The starting design is a 122-residue nanobody modelled against a DUF6265 domain-containing protein from Burkholderiales, where it sits on a patch made mostly of β-strands.

Target sequence: MNRIAVVSCLLFGALIGQAHAQESPLAPMAWLTGCWAEEGAEAGTMEQWMAPAGGTMLGMGRTVKNGKTATFEFMRLRANEEGKLVFIALPRGQGETTFTLISHIDQRAVFENLGHDFPQRVIYQKLANDKLAARIEGLRNGALRGIDFSMKRTACPVARI

Starting nanobody: EVQLVESGGGLVQPGGSLTLSCAASGFTFSSYDMAWYRQAPGKKRELVAGIYKSGSTLYMDSVKGRFTISRDNAKNSVYLQMNSLRAEDTAVYYCARIESKDKDSDNTVDSWGQGTLVTVSS

This is the structural model for those sequences.
Amino acid sequence: MNRIAVVSCLLFGALIGQAHAQESPLAPMAWLTGCWAEEGAEAGTMEQWMAPAGGTMLGMGRTVKNGKTATFEFMRLRANEEGKLVFIALPRGQGETTFTLISHIDQRAVFENLGHDFPQRVIYQKLANDKLAARIEGLRNGALRGIDFSMKRTACPVARI
Amino acid sequence: EVQLVESGGGLVQPGGSLTLSCAASGFTFSSYDMAWYRQAPGKKRELVAGIYKSGSTLYMDSVKGRFTISRDNAKNSVYLQMNSLRAEDTAVYYCARIESKDKDSDNTVDSWGQGTLVTVSS
Repeated sequence: MNRIAVVSCLLFGALIGQAHAQESPLAPMAWLTGCWAEEGAEAGTMEQWMAPAGGTMLGMGRTVKNGKTATFEFMRLRANEEGKLVFIALPRGQGETTFTLISHIDQRAVFENLGHDFPQRVIYQKLANDKLAARIEGLRNGALRGIDFSMKRTACPVARI
Repeated sequence: EVQLVESGGGLVQPGGSLTLSCAASGFTFSSYDMAWYRQAPGKKRELVAGIYKSGSTLYMDSVKGRFTISRDNAKNSVYLQMNSLRAEDTAVYYCARIESKDKDSDNTVDSWGQGTLVTVSS
């Protein structure tokens, strides 16, 4: 809890009756919480997401190739000023890119930003049996491009004592 | 042999509509991403709209809301519905098959149609 959030929570706490009516736009994505290993990829290629708190979900992804971290990315989900859900990506060595939710049907959430390079669309699909299908789509060097990532829920690492 | 045959081009007034069709043969159509490109006189060929084998679509900003790409896997066909046509939409329109590459390489267009001319003129 940050210092500003403490003050805001106290003021917001005085409005407890209104807090119940404040359903989180993150609730439909809360299933993403936890750790996900990419199937068919080298061990350590994964995403990890924190549970919703403070109006955000925070996440990170890592790709391992040949025993080394090839790339990584910081991610978050939040509502924008219009109350729409946004997916914000911060890949290694790049600035932030914001994708706005354009569809969420049958547990498939589609986020889009047409103003950027690849990707222009980020997709998360909840599947049965503790799996998800992630996908990125867009235009790259003048051609249509799409990449699928199959992931399975795994236990998050815990410190051994 | 892969063949892509476009049809439906013609002369139309600004604000008008046309439907382009692309008949595909010589490959398993449902397994490929497909796209429409266009080339105006003196310009480079540019993507207009794409449709993934899943049925998901993607549009360039200049045509979003006016053009609709669709596919019919039973008829091995891709369509481009063009509405609210403008003079700047005048071009030869090409159907394209996209060759998927591995994660480390860009996709390429591996097959083109012969093109169909769309002229938008008063």

Residues are numbered sequentially along each chain, without an antibody numbering scheme. In the binder's CDR2, Y52 lies against target E137, L144 and R145, and L58 covers target G138, L139 and L144. In CDR3, I98 meets target L144, the backbone of residues 101, 102, 103 and 105 hydrogen-bonds to target R145, and K103, D104 and D106 form salt bridges with target E38, K65 and R140, respectively. Framework residues Y37, L47 and K64 also reach the target. All structures and outcomes described here are computed predictions, and none has been tested by experiment.

Each mutant is compared with its parent, the best design so far.

## Y52R

The Y52R mutant is predicted to bind the target far less tightly than the parent. Besides its ring contacts, the binder's tyrosine hydrogen-bonds to the backbone of target G138 and R145. With arginine, the nanobody cannot be placed reliably, perhaps because a flexible, charged chain substitutes poorly for a flat ring.

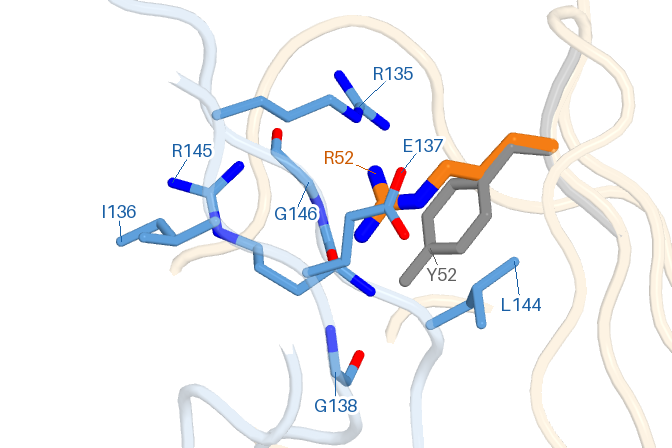
Y52R laid onto the parent's pose near target E137, L144 and R145, with the old side chain gray, the new one orange and target residues blue. Throughout, dashed lines are the polar contacts of just the one model drawn; the text goes by what most predictions agree on, which may be fewer bonds.

## Y52V

Against the target, Y52V makes for a much worse predicted binder. No dependable pose emerges. Valine is short and has no hydroxyl, so it probably cannot span the surface from target E137 to L144 or replace the tyrosine's hydrogen bonding.

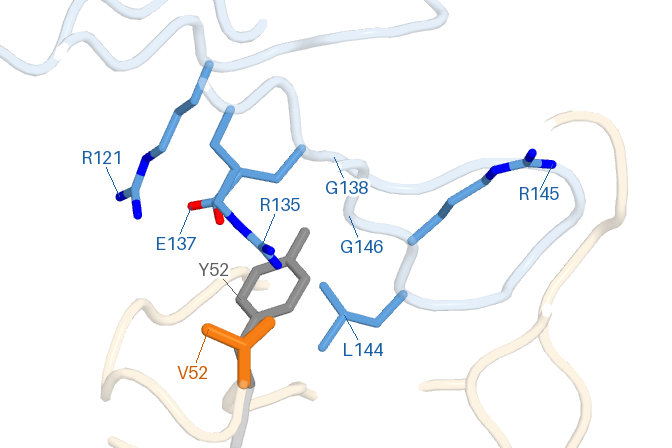
Y52V, with target E137, G138, L144 and R145.

## Y52M

The modelled interaction of the Y52M mutant loses strength against the parent. The drop is smaller than with arginine or valine, although the binding pose is again uncertain. A long nonpolar chain may mimic part of the ring's contribution, but no contacts confirm this.

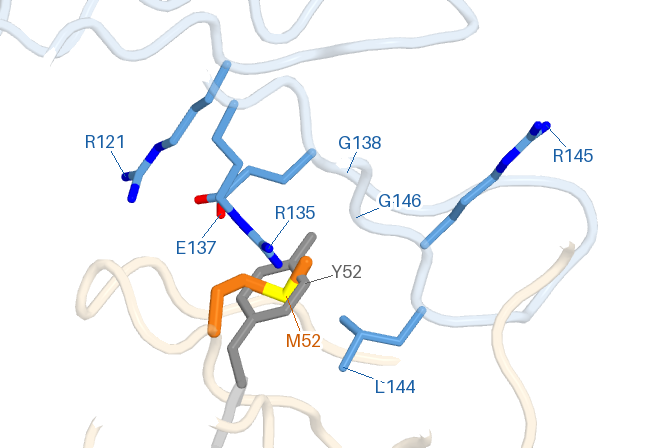
Y52M beside target E137, G138, L144 and R145.

## G50S

If G50S is applied to the binder, binding is expected to fall sharply. This CDR2 glycine only grazes target L144, yet the serine mutant has no reliable placement. There may be little room for a side chain here, or the local backbone may depend on glycine's flexibility.

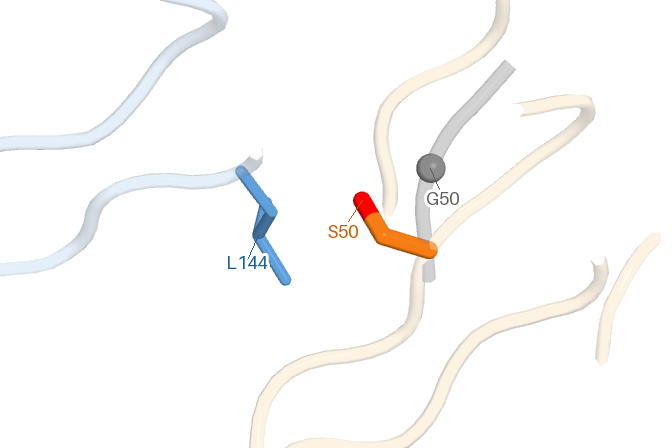
G50S and target L144.

## T108D

The T108D mutant is predicted to bind more tightly than the parent. The CDR3 threonine merely brushes target A143, whereas aspartate rests against target R145 and forms a salt bridge with it. Pairing a charge with an arginine that the binder already engages plausibly explains the gain.

Elsewhere, binder K53 meets target R135 and binder S56 hydrogen-bonds to target R121, while the bridge from binder K103 to target E38 is among the contacts lost. T108D is carried forward as the new parent.

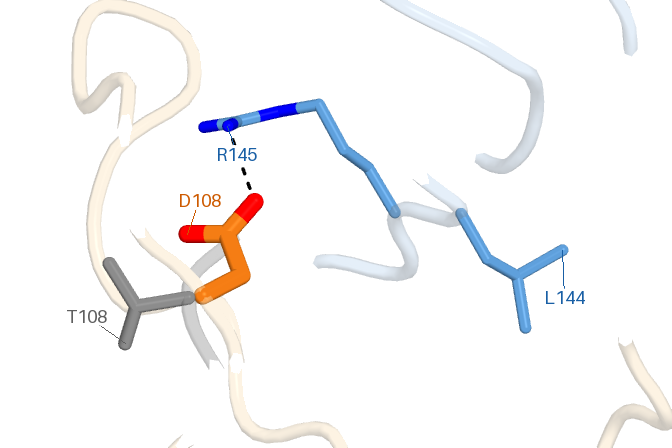
T108D near target L144 and R145, with the old binder laid onto the new pose.

## D108R

D108R makes for a worse binder in the prediction. The salt bridge to target R145 disappears, and the binder's new arginine finds no lasting partner on the target. Binder Y52 also loses its hydrogen bond to the R145 backbone. The result supports the inference that negative charge is what suits position 108.

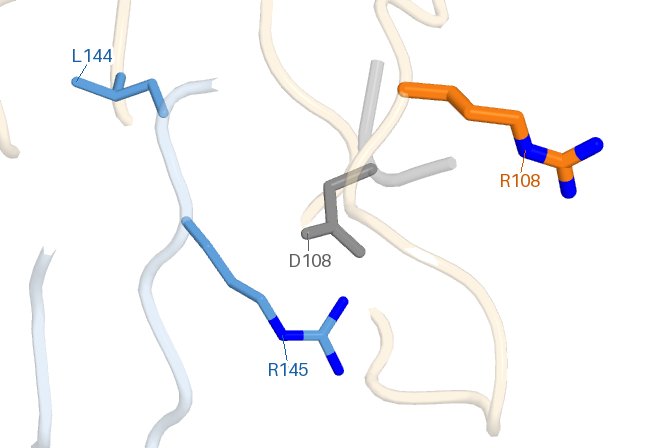
D108R, with target L144 and R145.

## S105K

The computed interaction of the S105K mutant loses much of the parent's strength. Both serine and lysine hydrogen-bond to target R145 through their backbone, so the local contact does not explain the loss. Nearby, binder S100 releases target G146 and I147, and binder D102 releases R145, suggesting that lysine disturbs the CDR3 loop.

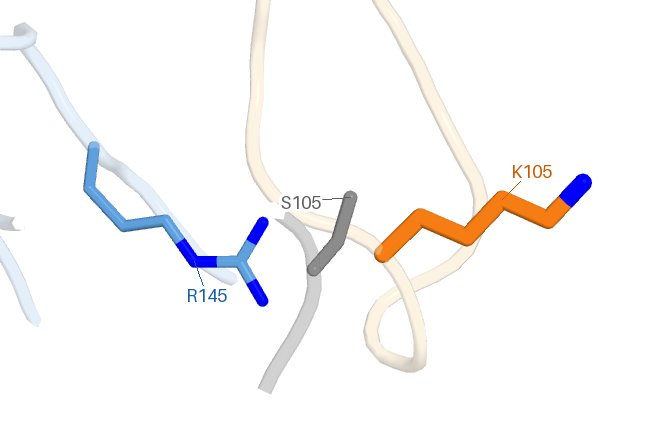
S105K beside target R145.

## K53S

With K53S applied to the binder, predicted binding goes down. The CDR2 lysine forms a salt bridge with target D148 and lies along target R135, despite their like charges. Serine keeps no persistent target contact, presumably being too short. The bridge from binder K103 to target E38 returns but evidently does not compensate.

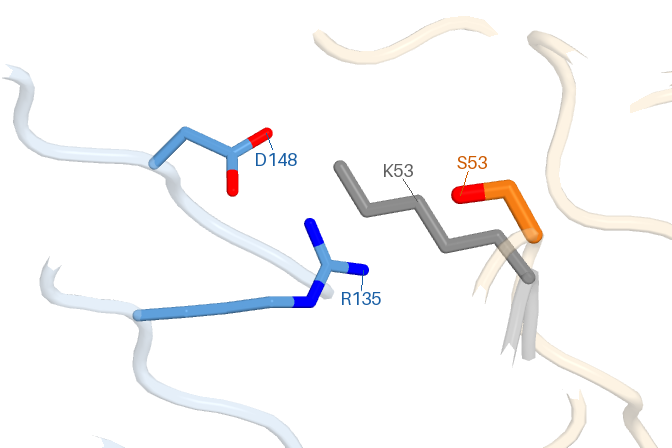
K53S, with target R135 and D148.

## Y52L

The Y52L mutant is expected to bind far less tightly than the parent. In this parent, the tyrosine still contacts target E137 and L144 and bonds to the backbone of target G138 and R145. Leucine leaves the pose unresolved, which suggests that hydrophobic bulk alone is insufficient here.

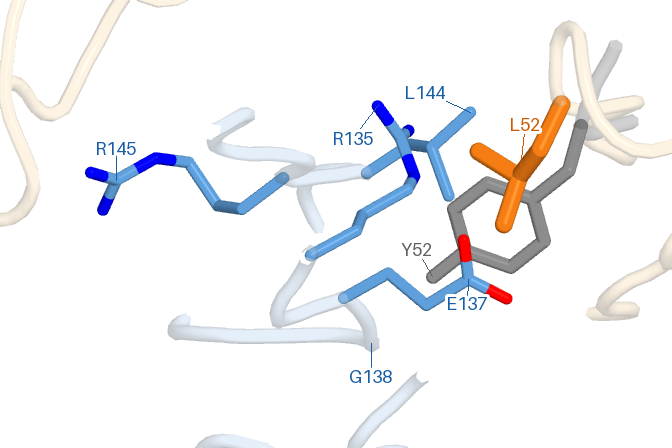
Y52L near target E137, G138, L144 and R145.

## D33T

Against the target, D33T yields a weaker modelled binder. The CDR1 aspartate forms a salt bridge with target R135, whereas threonine only skims target L144. The pose shifts, and binder K53 loses its contacts with target R135 and D148. By offsetting the arginine's charge, D33 may help the lysine sit beside it.

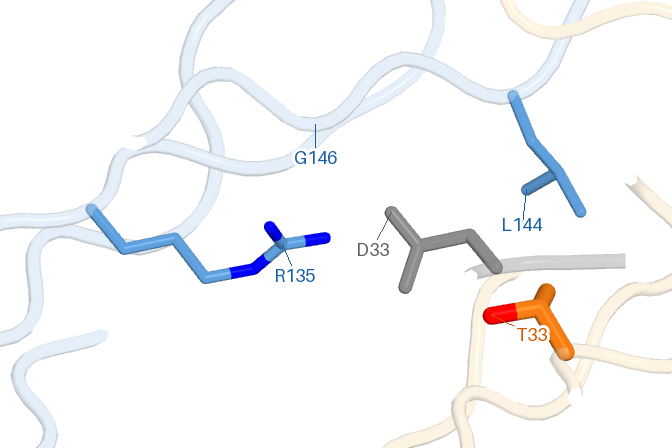
D33T, with target R135, L144 and G146.

## M34W

The predicted interaction of the M34W mutant weakens relative to the parent. Both methionine and tryptophan make only marginal contact with target L144, so the effect is probably indirect. The larger ring may displace neighbouring binder residues: among other rearrangements, Y52 loses its bond to the backbone of target R145, and L58 leaves target L144.

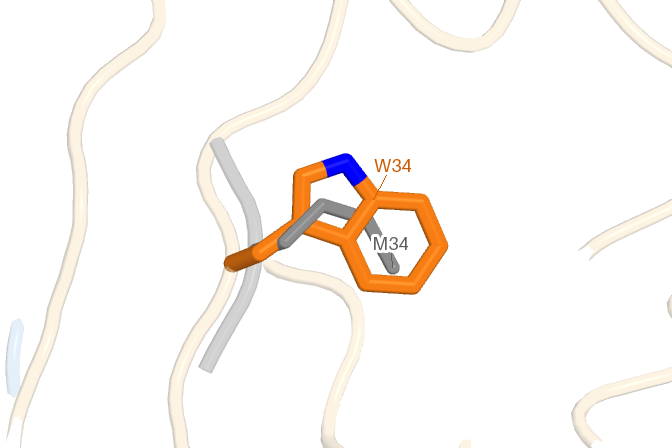
M34W, with no target residue close enough to be drawn.

## D102F

If D102F is applied to the binder, binding is predicted to rise greatly. The CDR3 aspartate engages target R145 only through its backbone, whereas phenylalanine settles against target I147, a nonpolar side chain well suited to an aromatic ring.

Binder S100 also exchanges its contacts with target G146 and I147 for a backbone-to-backbone hydrogen bond with target D148. The hydrophobic contact and this main-chain pairing may both contribute. D102F joins T108D in the new parent.

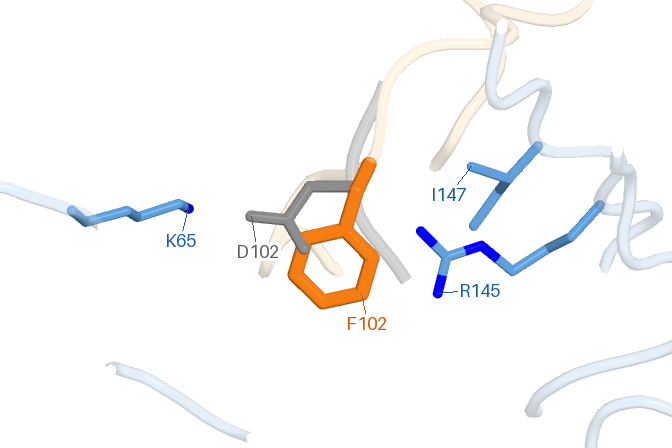
D102F, with target K65, R145 and I147.

## K53E

The K53E mutant is computed to bind much less tightly than this parent. Glutamate keeps neither the lysine's salt bridge with target D148 nor its contact with target R135, and repulsion from D148 may outweigh any attraction to the arginine. Hydrophobic contacts suffer too, as binder M60 leaves target L139 and binder I98 leaves target L144.

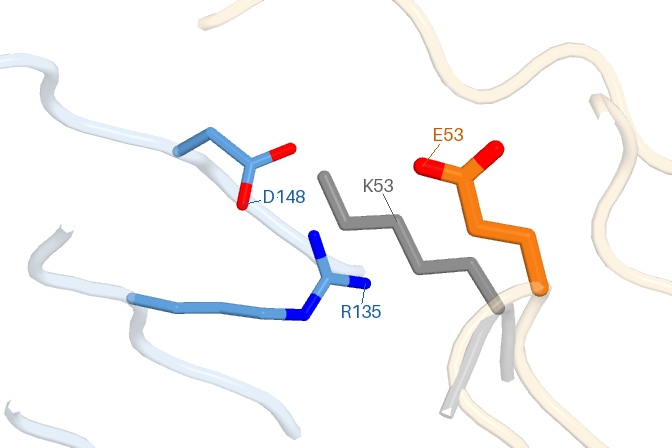
K53E beside target R135 and D148.

## K53S with F102 present

On the parent carrying F102, K53S makes for a far worse predicted binder. Without the lysine that reaches target R135 and D148, no trustworthy pose is found. The penalty is larger than on the earlier parent, so the improved CDR3 does not appear to make K53 dispensable.

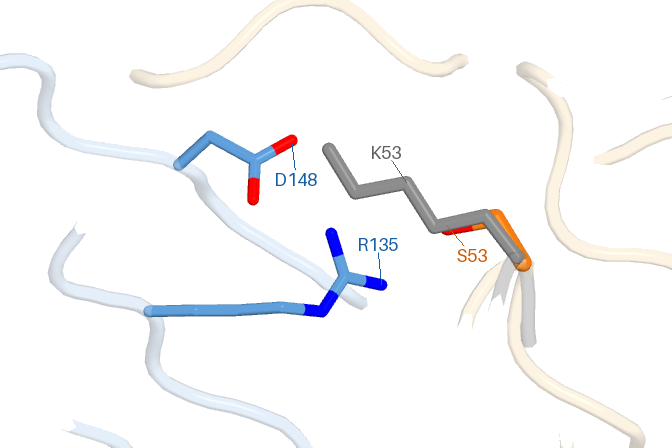
K53S near target R135 and D148.

## K53D

The modelled interaction of the K53D mutant loses a great deal of strength against the parent, and its pose is uncertain. Aspartate is shorter than lysine and shares the charge of target D148. Like serine and glutamate, it cannot form that salt bridge, a likely common cause of their losses.

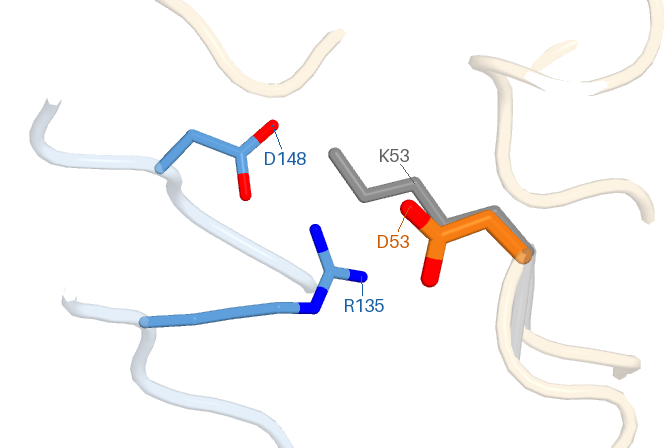
K53D laid onto the parent's pose, with target R135 and D148.

## The resulting design

The best design carries T108D and D102F. It is predicted to bind far better than the starting nanobody, and its interface is modelled with confidence.

Final sequence: EVQLVESGGGLVQPGGSLTLSCAASGFTFSSYDMAWYRQAPGKKRELVAGIYKSGSTLYMDSVKGRFTISRDNAKNSVYLQMNSLRAEDTAVYYCARIESKFKDSDNDVDSWGQGTLVTVSS

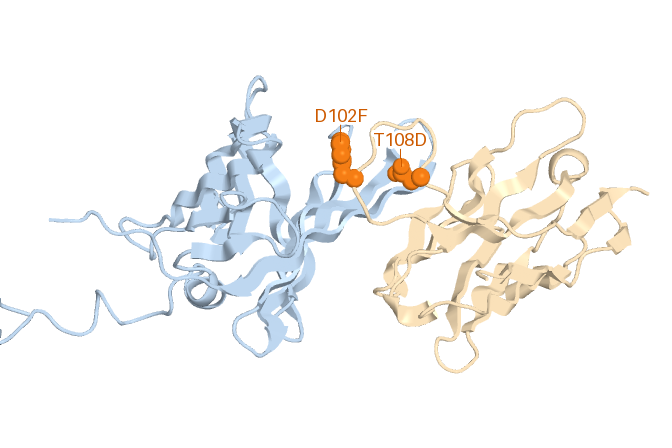
The whole final complex, with the target pale blue, the binder pale orange and the side chains introduced by D102F and T108D as orange spheres.

The predictions favor a binder that covers the target's nonpolar L139, L144 and I147 while matching the charges around them. Binder L47, L58, M60 and I98 supply hydrophobic side chains over the leucines, and an aromatic ring at position 102 suits I147. Position 52 prefers tyrosine, which combines ring contacts with hydrogen bonding to the target backbone. The favored charges are aspartate at binder 33 for target R135, lysine at 53 for target D148, and aspartate at 108 for target R145.

The predictions argue against removing these charges, reversing those at 53 or 108, or replacing Y52 with arginine, valine, methionine or leucine. They also disfavor the larger side chains tried at binder G50, M34 and S105, where little direct side-chain contact with the target does not mean that a position is free to change.